Reviewing edits to a designed minibinder against NusB

The target is the transcription antitermination protein NusB from Hyphomonas neptunium.

Target sequence: MTQEMPFDVTRARRAGARLAAVQALYEMEQTEKSARATIREFMEDRLGLGPDGTPVEDADPDLFKSIVNSVVEHQAKIDTAILARLAEGWKLTRLDATMRALLRAGAAEFIAHQELSDAIILSEYVSLAHDFFDEGDAKFANAVLQNMGRDLRA

Starting minibinder, the initial template: MSRKTFRKLIKFFLERARGLSYEEQLEAIREVYKAFKKGGDPALAYYFYRLATFFLEQFERRR

Co-folded model of the target and the binder:
């Protein structure tokens, strides 16, 4: 089934957390900040307050922290799984930086959140890929994530 | 609102904002955020804000 899910409040909290996690991973790579420092900054400035200075309580902070920390904890395993799905001769650095962050976040969720089905995690990150990228890149993300879900949960 | 419809709105918004200065784009993002929040859809407001500002920041980095 390929029906798009409605964008509702319950799922928006998790989608916001996943989006924030992708952003945090992107920034960690660009700035070489630690996961701890990046999580602290996001919790204080980007998850906690909106642009009008009022609290934003519509992102799941536990999910956000879990994803970012799991990427760091399983970095070698995650990057190896991504590399296994790239064309021969490709390096991770040839991927768009946002795509690399998205694939890392998805892989981390496959590892850290065994209570969620492969289909749920895949659906969520493919939806994010469609938000970030055109159809061709989103299809690429779908293929990589699907294979990584199988590989990382086997 | 479907995620597909939301995605189209974001892309349309960002495309129309390309001719604005960085500060004008940021102000437009704030106005849309306020509109979603006033409409009783704070989760959508948050997601729009994050996604729009992320694209804006990436655009500035690639200049």
């Amino acid at each position: 089934m390929t029906q798009e899910m409605p964008f509702d409040v319950t799922r928006a909290r998790r989608a916001g957390a996943r989006l924030a996690a992708v952003q945090a991973l992107y920034e960690m790579e660009q700035t070489e900040k630690s996961a701890r420092a990046t999580i602290r900054e996001f919790m204080e400035d980007r998850l906690g307050l909106g642009p009008d200075g009022t609290p934003v309580e519509d992102a799941d902070p536990d999910l956000f922290k879990s994803i970012v920390n799991s990427v760091v904890e399983h970095q070698a395993k995650i990057d190896t799984a991504i590399l296994a799905r790239l064309a021969e001769g490709w390096k991770l650095t040839r991927l768009d930086a946002t795509m690399r962050a998205l694939l890392r976040a998805g892989a981390a969720e496959f590892i850290a959140h065994q209570e969620l089905s492969d289909a749920i995690i895949l659906s969520e990150y493919v939806s994010l890929a469609h938000d970030f990228f055109d159809e061709g890149d989103a299809k690429f993300a779908n293929a990589v994530l699907q294979n990584m879900g199988r590989d990382l949960r086997a | 609102m479907s995620r597909k419809t939301f995605r189209k709105l974001i892309k349309f918004f960002l495309e129309r904002a390309r001719g604005l200065s960085y500060e004008e784009q940021l102000e437009a993002i704030r106005e849309v955020y306020k509109a979603f929040k006033k409409g009783g859809d704070p989760a959508l407001a948050y997601y729009f804000y994050r996604l729009a500002t992320f694209f804006l920041e990436q655009f500035e980095r690639r200049r």

Every structure here is a computed model, and every outcome is a predicted change in binding, not one observed in an experiment.

The variant with M1P, R3E and L51Q is a poorer predicted binder than the template, so none of the three edits is kept. In the template, R3 on helix 1 lies against the target's F7 and S127 and forms a salt bridge with its D131. L51 on helix 3 covers the target's L19, D131 and F132, while M1 only grazes P6 and F7. None of the three new side chains is placed reliably in the model. A likely factor is charge, since R3E sets an acid where a base had paired with D131, but the edits cannot be separated.

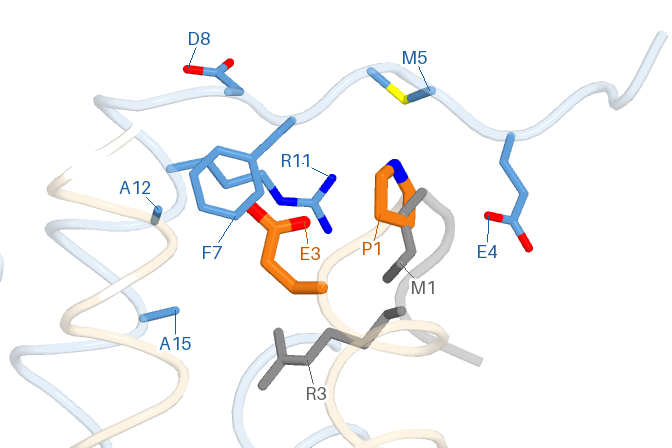
Close-up of R3E and M1P near the target's F7 and D8, with the old side chains in gray, the new ones in orange and the target's residues in blue. These views use one predicted model apiece and draw its polar contacts as dashes; some don't hold up in repeat predictions, and the text doesn't count them.

With Y47W as its only edit, the next variant is predicted to bind more weakly, and the template keeps its tyrosine. Y47 sits on helix 3, where it rests against the target's F7, A15, G16, L19, L128 and D131 and also hydrogen-bonds to D131. The model gives no trustworthy position for W47, so its new contacts are unknown. Tryptophan is larger than tyrosine, and the space beside A15 and G16 may not accommodate it.

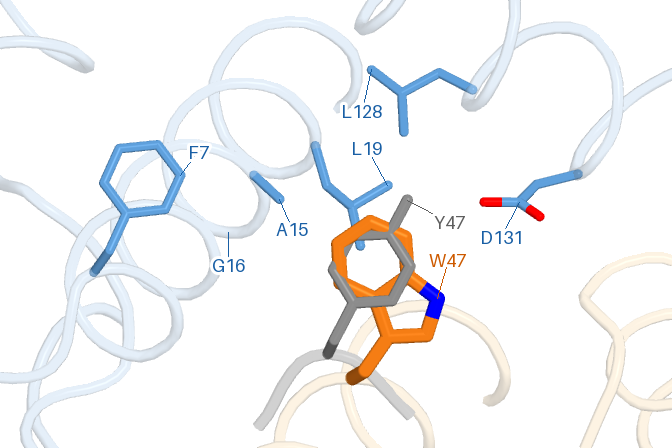
Close-up of Y47W beside the target's F7, A15, G16, L19, L128 and D131.

R7Y, A43L and Y47V go in together, and the modelled interaction gets weaker; the template is unchanged. R7, on helix 1, forms salt bridges with the target's E4 and D131 and lies along H130. A43, at the start of helix 3, makes only slight contact with V9, A12 and D58, and Y47 has the broad contacts already described. All three replacements lack a dependable placement. Tyrosine at 7 has no positive charge to offer E4 and D131, which may contribute, though the loss cannot be assigned to one edit.

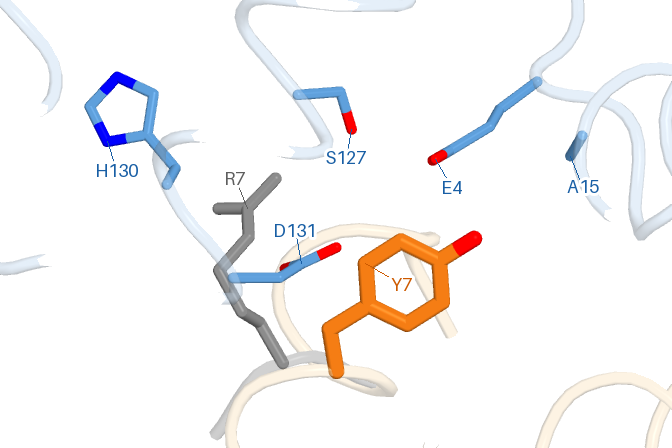
Close-up of R7Y near the target's E4, A15, S127, H130 and D131.

The variant carrying F55I alone is expected to help, and by a large margin, so I55 enters the template. Residue 55 is on helix 3 and touches the target's F132 both before and after the edit. Elsewhere, Y46 gains a hydrogen bond to the backbone of R46 and F54 reaches V22. Against that, R7 and Y47 no longer lie against D131, and the backbone of R50 loses a hydrogen bond to Q23. These mixed changes do not explain so large a predicted gain.

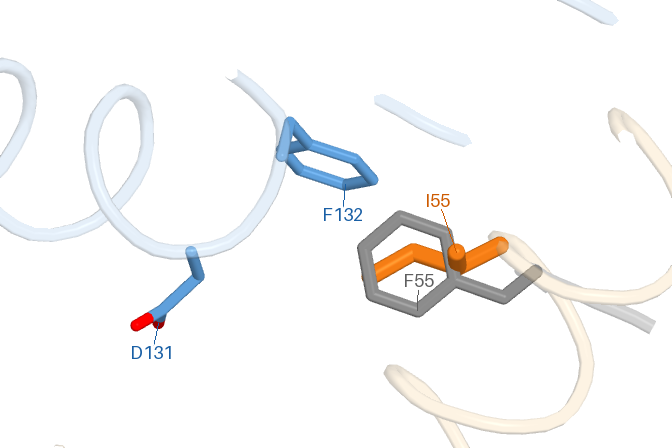
Close-up of F55I with the target's D131 and F132.

L20E, a single edit in the loop between helices 1 and 2, makes a poorer predicted binder, and L20 stays. Neither leucine nor glutamate has a steady contact with the target here. The differences lie further away: Y46 moves off the target's G16 and L47 and onto D58, while Y47 gives up L128 but gains G16, and R7 regains contact with D131. The contacts offer no clear reason for the result.

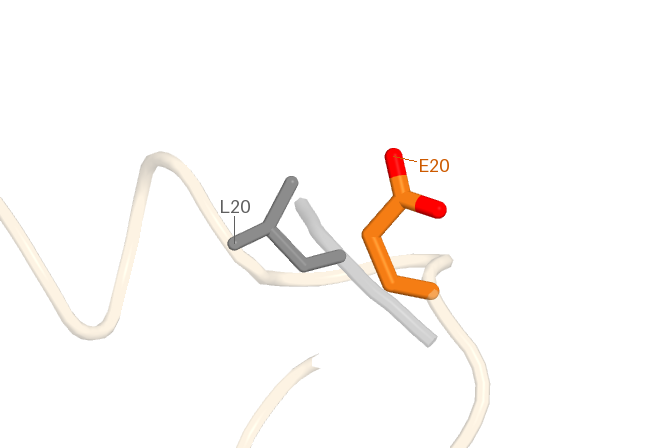
Close-up of L20E, with no target residue close enough to be drawn.

F54N is the sole edit in the next variant, and predicted binding is much weaker; F54 remains. In the template this helix 3 phenylalanine nestles among the target's V22, Q23, Y26, T98 and F132. The asparagine has no reliable modelled position. It is smaller and polar, so it probably cannot replace the greasy, aromatic surface that F54 presents to Y26 and F132.

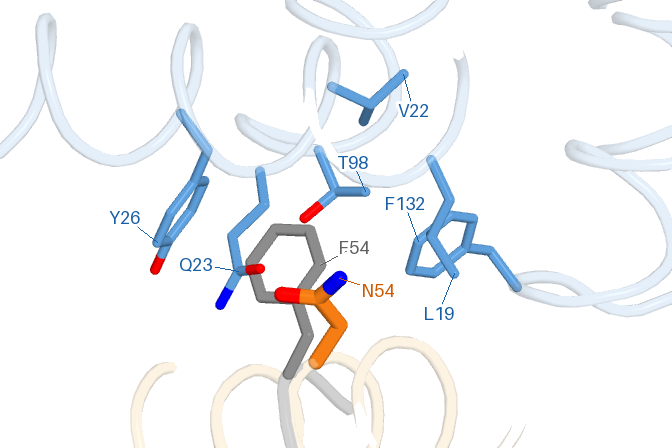
Close-up of F54N among the target's L19, V22, Q23, Y26, T98 and F132.

Y33G, Y49F and F54L are combined in a variant that is predicted to be strongly deleterious, and all three are dropped. Y33 on helix 2 and Y49 on helix 3 both lie against the target's G50 and P51. G33 keeps only a light touch on P51, and F49 keeps P51 but not G50. L54 still meets Q23, Y26, T98 and F132 but loses V22. Y46 also loses its hydrogen bond to the backbone of R46, and L51 its contact with L19. The smaller side chains at 33 and 54 may cover the target less well, but the effects are not isolated.

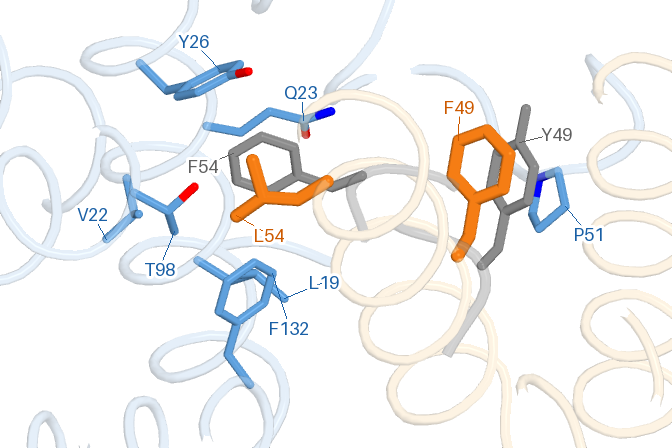
Close-up of F54L and Y49F near the target's V22, Y26, P51, T98 and F132.

R16K, Y46S and Q58M arrive together, and the modelled interaction gets stronger, so all three join the template. Residue 16, on helix 1, has no steady target contact in either form. Y46, on helix 3, gives up a wide set of contacts, including the target's G16, L47, V56 and A59 and hydrogen bonds to the backbone of R46 and G48; S46 rests only on D58. Further along the helix, Q58 touches just Y26, whereas M58 also reaches T98 and F132. R50 now forms a salt bridge with D58 and is no longer crowded by R46. The nonpolar methionine plausibly suits Y26 and F132, but the gain belongs to the set, not to any one edit.

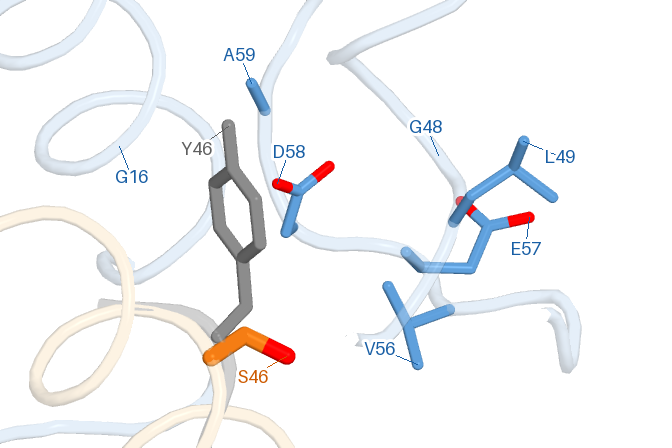
Close-up of Y46S near the target's G16, G48, L49, V56, E57, D58 and A59.

The combination of A35E, Y49K and R62K is expected to hurt badly, and the template is retained. A35, on helix 2, has no steady target contact before or after. K49 still lies on the target's P51, as Y49 does. At the end of helix 3, R62 has a salt bridge with D96 that K62 does not make. Y33 also comes away from P51, and K37 loses both its salt bridge with D52 and its hydrogen bond to T54. Losing these charge pairs may account for part of the drop, though no single edit can be blamed.

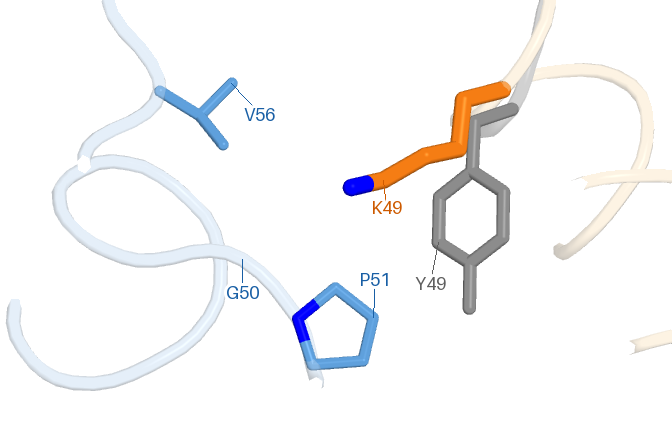
Close-up of Y49K near the target's G50, P51 and V56.

For E60Y, tested alone on helix 3, predicted binding is weaker, and E60 is kept. Neither side chain has a steady contact with the target. K11 gains a hydrogen bond to the backbone of the target's H130, but the binder's E57 loses its contacts with Y26 and E27. That second change may matter, yet the contacts do not show why an edit at 60 should cause it.

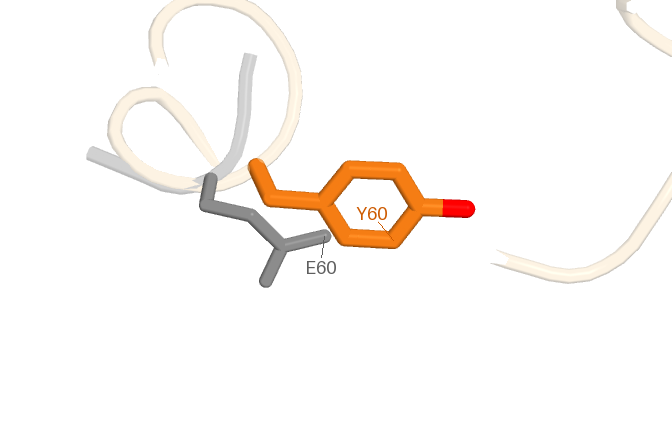
Close-up of E60Y, with no target residue close enough to be drawn.

R3I, K11R and F54Y together make a far poorer predicted binder, and none is carried forward. I3 touches the target's F7 and R11 but loses S127 and the salt bridge with D131. The binder's R11 gains hydrogen bonds to the backbone of H130 and F133, where K11 had no steady contact. Y54 adds a hydrogen bond to T98 and touches L19, but loses V22 and Y26. The missing charge at 3 may outweigh the new hydrogen bonds, although the variant does not separate that from the change at 54.

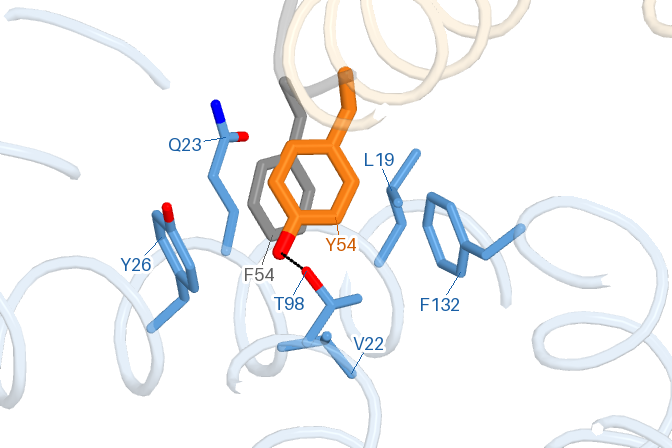
Close-up of F54Y among the target's L19, V22, Q23, Y26, T98 and F132.

The variant with E57R alone is predicted to be deleterious, so E57 stays in the template. This helix 3 glutamate lies against the target's Y26 and E27, even though its charge matches that of E27. R57 does form a salt bridge with E27, but it sits close to the like-charged R46 and no longer rests on Y26. R50 also loses a hydrogen bond to Q23, and F54 its contact with T98. The new charge pair is perhaps offset by repulsion from R46.

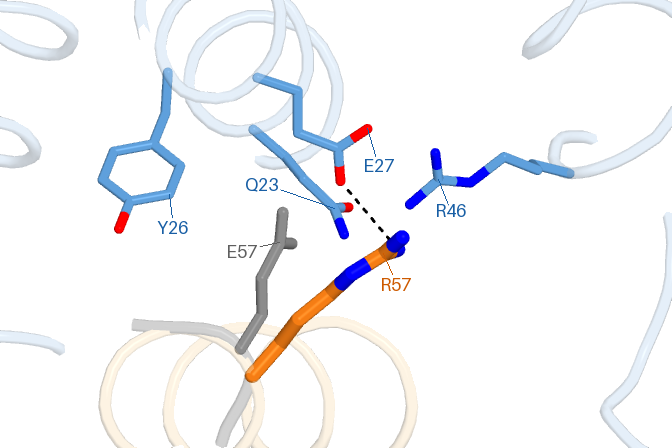
Close-up of E57R near the target's Q23, Y26, E27 and R46.

K4R, R7K and E57K are made at once, and the modelled interaction gets much weaker; the template is unaltered. K4 lies against the target's E4, while R4 has no steady contact. R7 hydrogen-bonds to the backbone of S127, touches H130 and forms a salt bridge with D131; K7 only rests against D131. K57 merely grazes E27 and leaves Y26. Contacts with F7 from M1, R3 and L44 also disappear. Lysine keeps the positive charge of arginine but has fewer hydrogen-bonding groups, which may handicap it at 7, within a result that all three edits share.

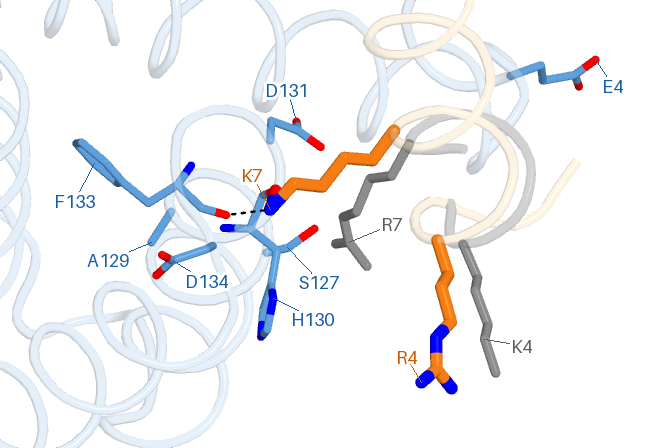
Close-up of R7K and K4R near the target's E4, S127, H130 and D131.

A variant with F6I, D41M and F54V is much the weaker predicted binder, and the template holds. F6, on helix 1, and D41, in the loop before helix 3, have no steady target contact, whereas F54 fills its usual place among the target's V22, Q23, Y26, T98 and F132. The model does not place any of the three replacements dependably. Valine is smaller than phenylalanine and not aromatic, so it may fill this site poorly, but the other two edits could also contribute.

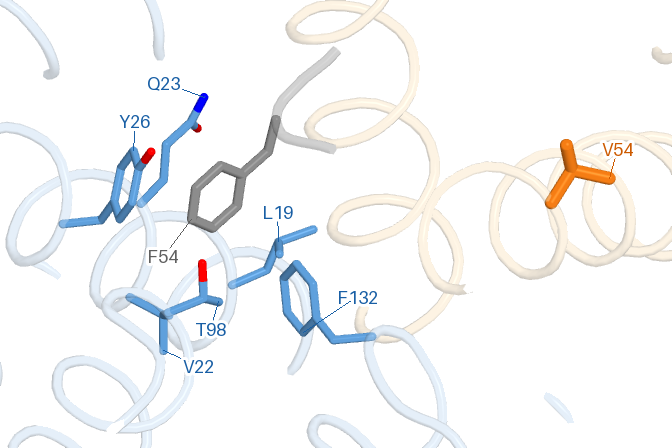
Close-up of F54V, laid onto the earlier design's pose, near the target's L19, V22, Q23, Y26, T98 and F132.

L44V, L51F and F54L form a set that is expected to hurt, and heavily, so the template does not change. V44 keeps the contact that L44 makes with the target's F7. F51 still covers L19 and D131 but loses F132, and L54 touches only L19 and Q23, losing V22, Y26, T98 and F132. K37 and R50 also lose hydrogen bonds to T54 and Q23 respectively. Leucine lacks the aromatic ring of phenylalanine and may hold this site less fully, though the shift at 51 is tangled up with it.

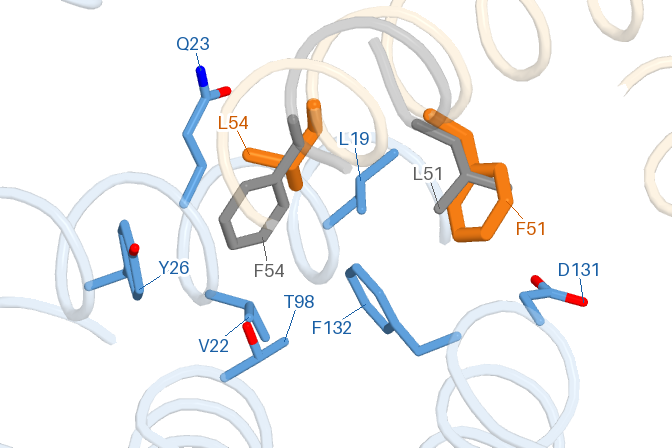
Close-up of F54L and L51F near the target's L19, V22, Y26, T98, D131 and F132.

E57I, again a single edit, gives a poorer predicted binder, and the glutamate is retained. I57 has only slight contact with the target's Q23 and E27, and the contact with Y26 is gone. Two hydrogen bonds disappear elsewhere: one between the backbones of M1 and F7, and one from R50 to Q23. Isoleucine is shorter than glutamate, which may be why it no longer reaches Y26.

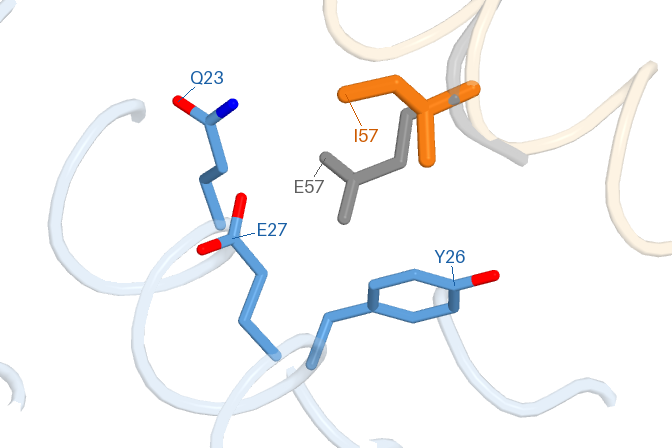
Close-up of E57I near the target's Q23, Y26 and E27.

K4R, A43L and I55F are introduced together, and the variant is a better predicted binder; all three edits enter the template. R4 has no steady contact, so K4's contact with the target's E4 is lost. L43 lies on V9, A12 and D58, where A43 reaches only V9. Position 55 returns to its original phenylalanine and still touches F132. R3 and R7 each gain a hydrogen bond to S127, while M1 loses its backbone hydrogen bond to F7. The larger, nonpolar leucine plausibly suits V9 and A12, but the set cannot show which edit matters. K4R and A43L each appeared earlier in a weaker combination, so their effects may depend on their companions.

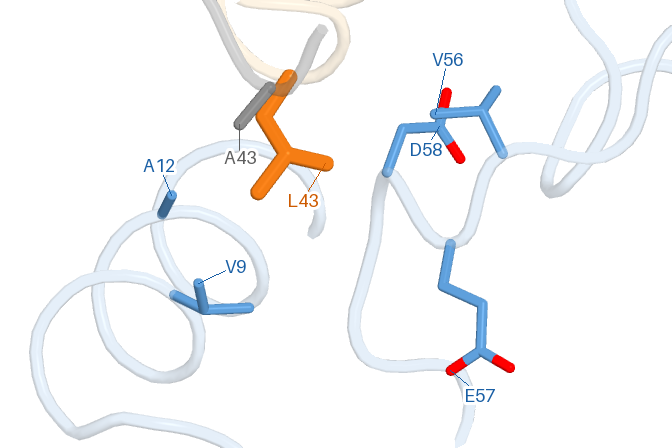
Close-up of A43L near the target's V9, A12, V56, E57 and D58.

L51Y, E57D and R62P are combined in a variant whose predicted binding is far weaker, and the template keeps L51, E57 and R62. Y51 hydrogen-bonds to the backbone of the target's D131 and still touches F132, but it leaves L19. D57 has just a slight contact with Y26, and P62 has no steady contact, so the salt bridge between R62 and D96 is lost. Proline has no charge to pair with D96, a probable part of the cost, but the three changes are not separated.

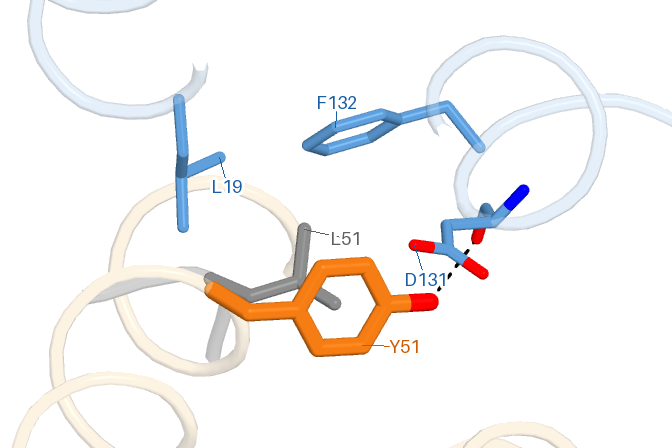
Close-up of L51Y near the target's L19, D131 and F132.

The best design overall is therefore the template that carries K4R, R16K, A43L, Y46S and Q58M relative to the start, with F55 restored. It is predicted to bind far more strongly than the starting design.

Best design: MSRRTFRKLIKFFLEKARGLSYEEQLEAIREVYKAFKKGGDPLLASYFYRLATFFLEMFERRR

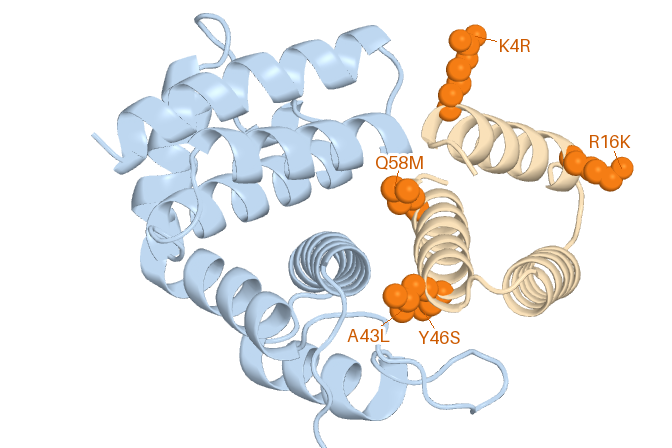
The whole final complex, with the target in pale blue, the binder in pale orange and the side chains that differ from the start as orange spheres.

What this target wants, as far as the predictions go, is a helix 3 that presents an aromatic and nonpolar face, flanked by positive charges. The clearest position is 54, where the predictions favor phenylalanine against the target's V22, Q23, Y26, T98 and F132. Asparagine alone is much worse there, and leucine, tyrosine and valine all appear in much weaker combinations. At 47 they favor tyrosine, beside A15, G16, L19 and D131: tryptophan alone is worse, and valine fails in company. At 57 they favor glutamate. Arginine and isoleucine are each worse alone, lysine and aspartate occur in losing sets, and all four reduce or lose the contact with Y26, so a salt bridge to E27 is not enough reason to change it.

Other preferences are less certain because the edits came in groups. Arginine looks suitable at 3 and 7, near S127 and D131, and at 62, facing D96. Leucine looks suitable at 51, against L19 and F132. Y33 and Y49 lie on P51, and K37 pairs with D52; the first two were changed only in groups and K37 was never changed, so keeping them is a cautious choice. Leucine at 43, serine at 46 and methionine at 58 belong to improved sets without individual proof. Position 55 accepts isoleucine or phenylalanine, depending on its surroundings.

The predictions advise against placing acids near D131, shrinking or adding polarity at 54, and giving up the positive charge opposite D96. They also counsel care away from the interface: L20E and E60Y touch nothing on the target, yet both are predicted to weaken binding.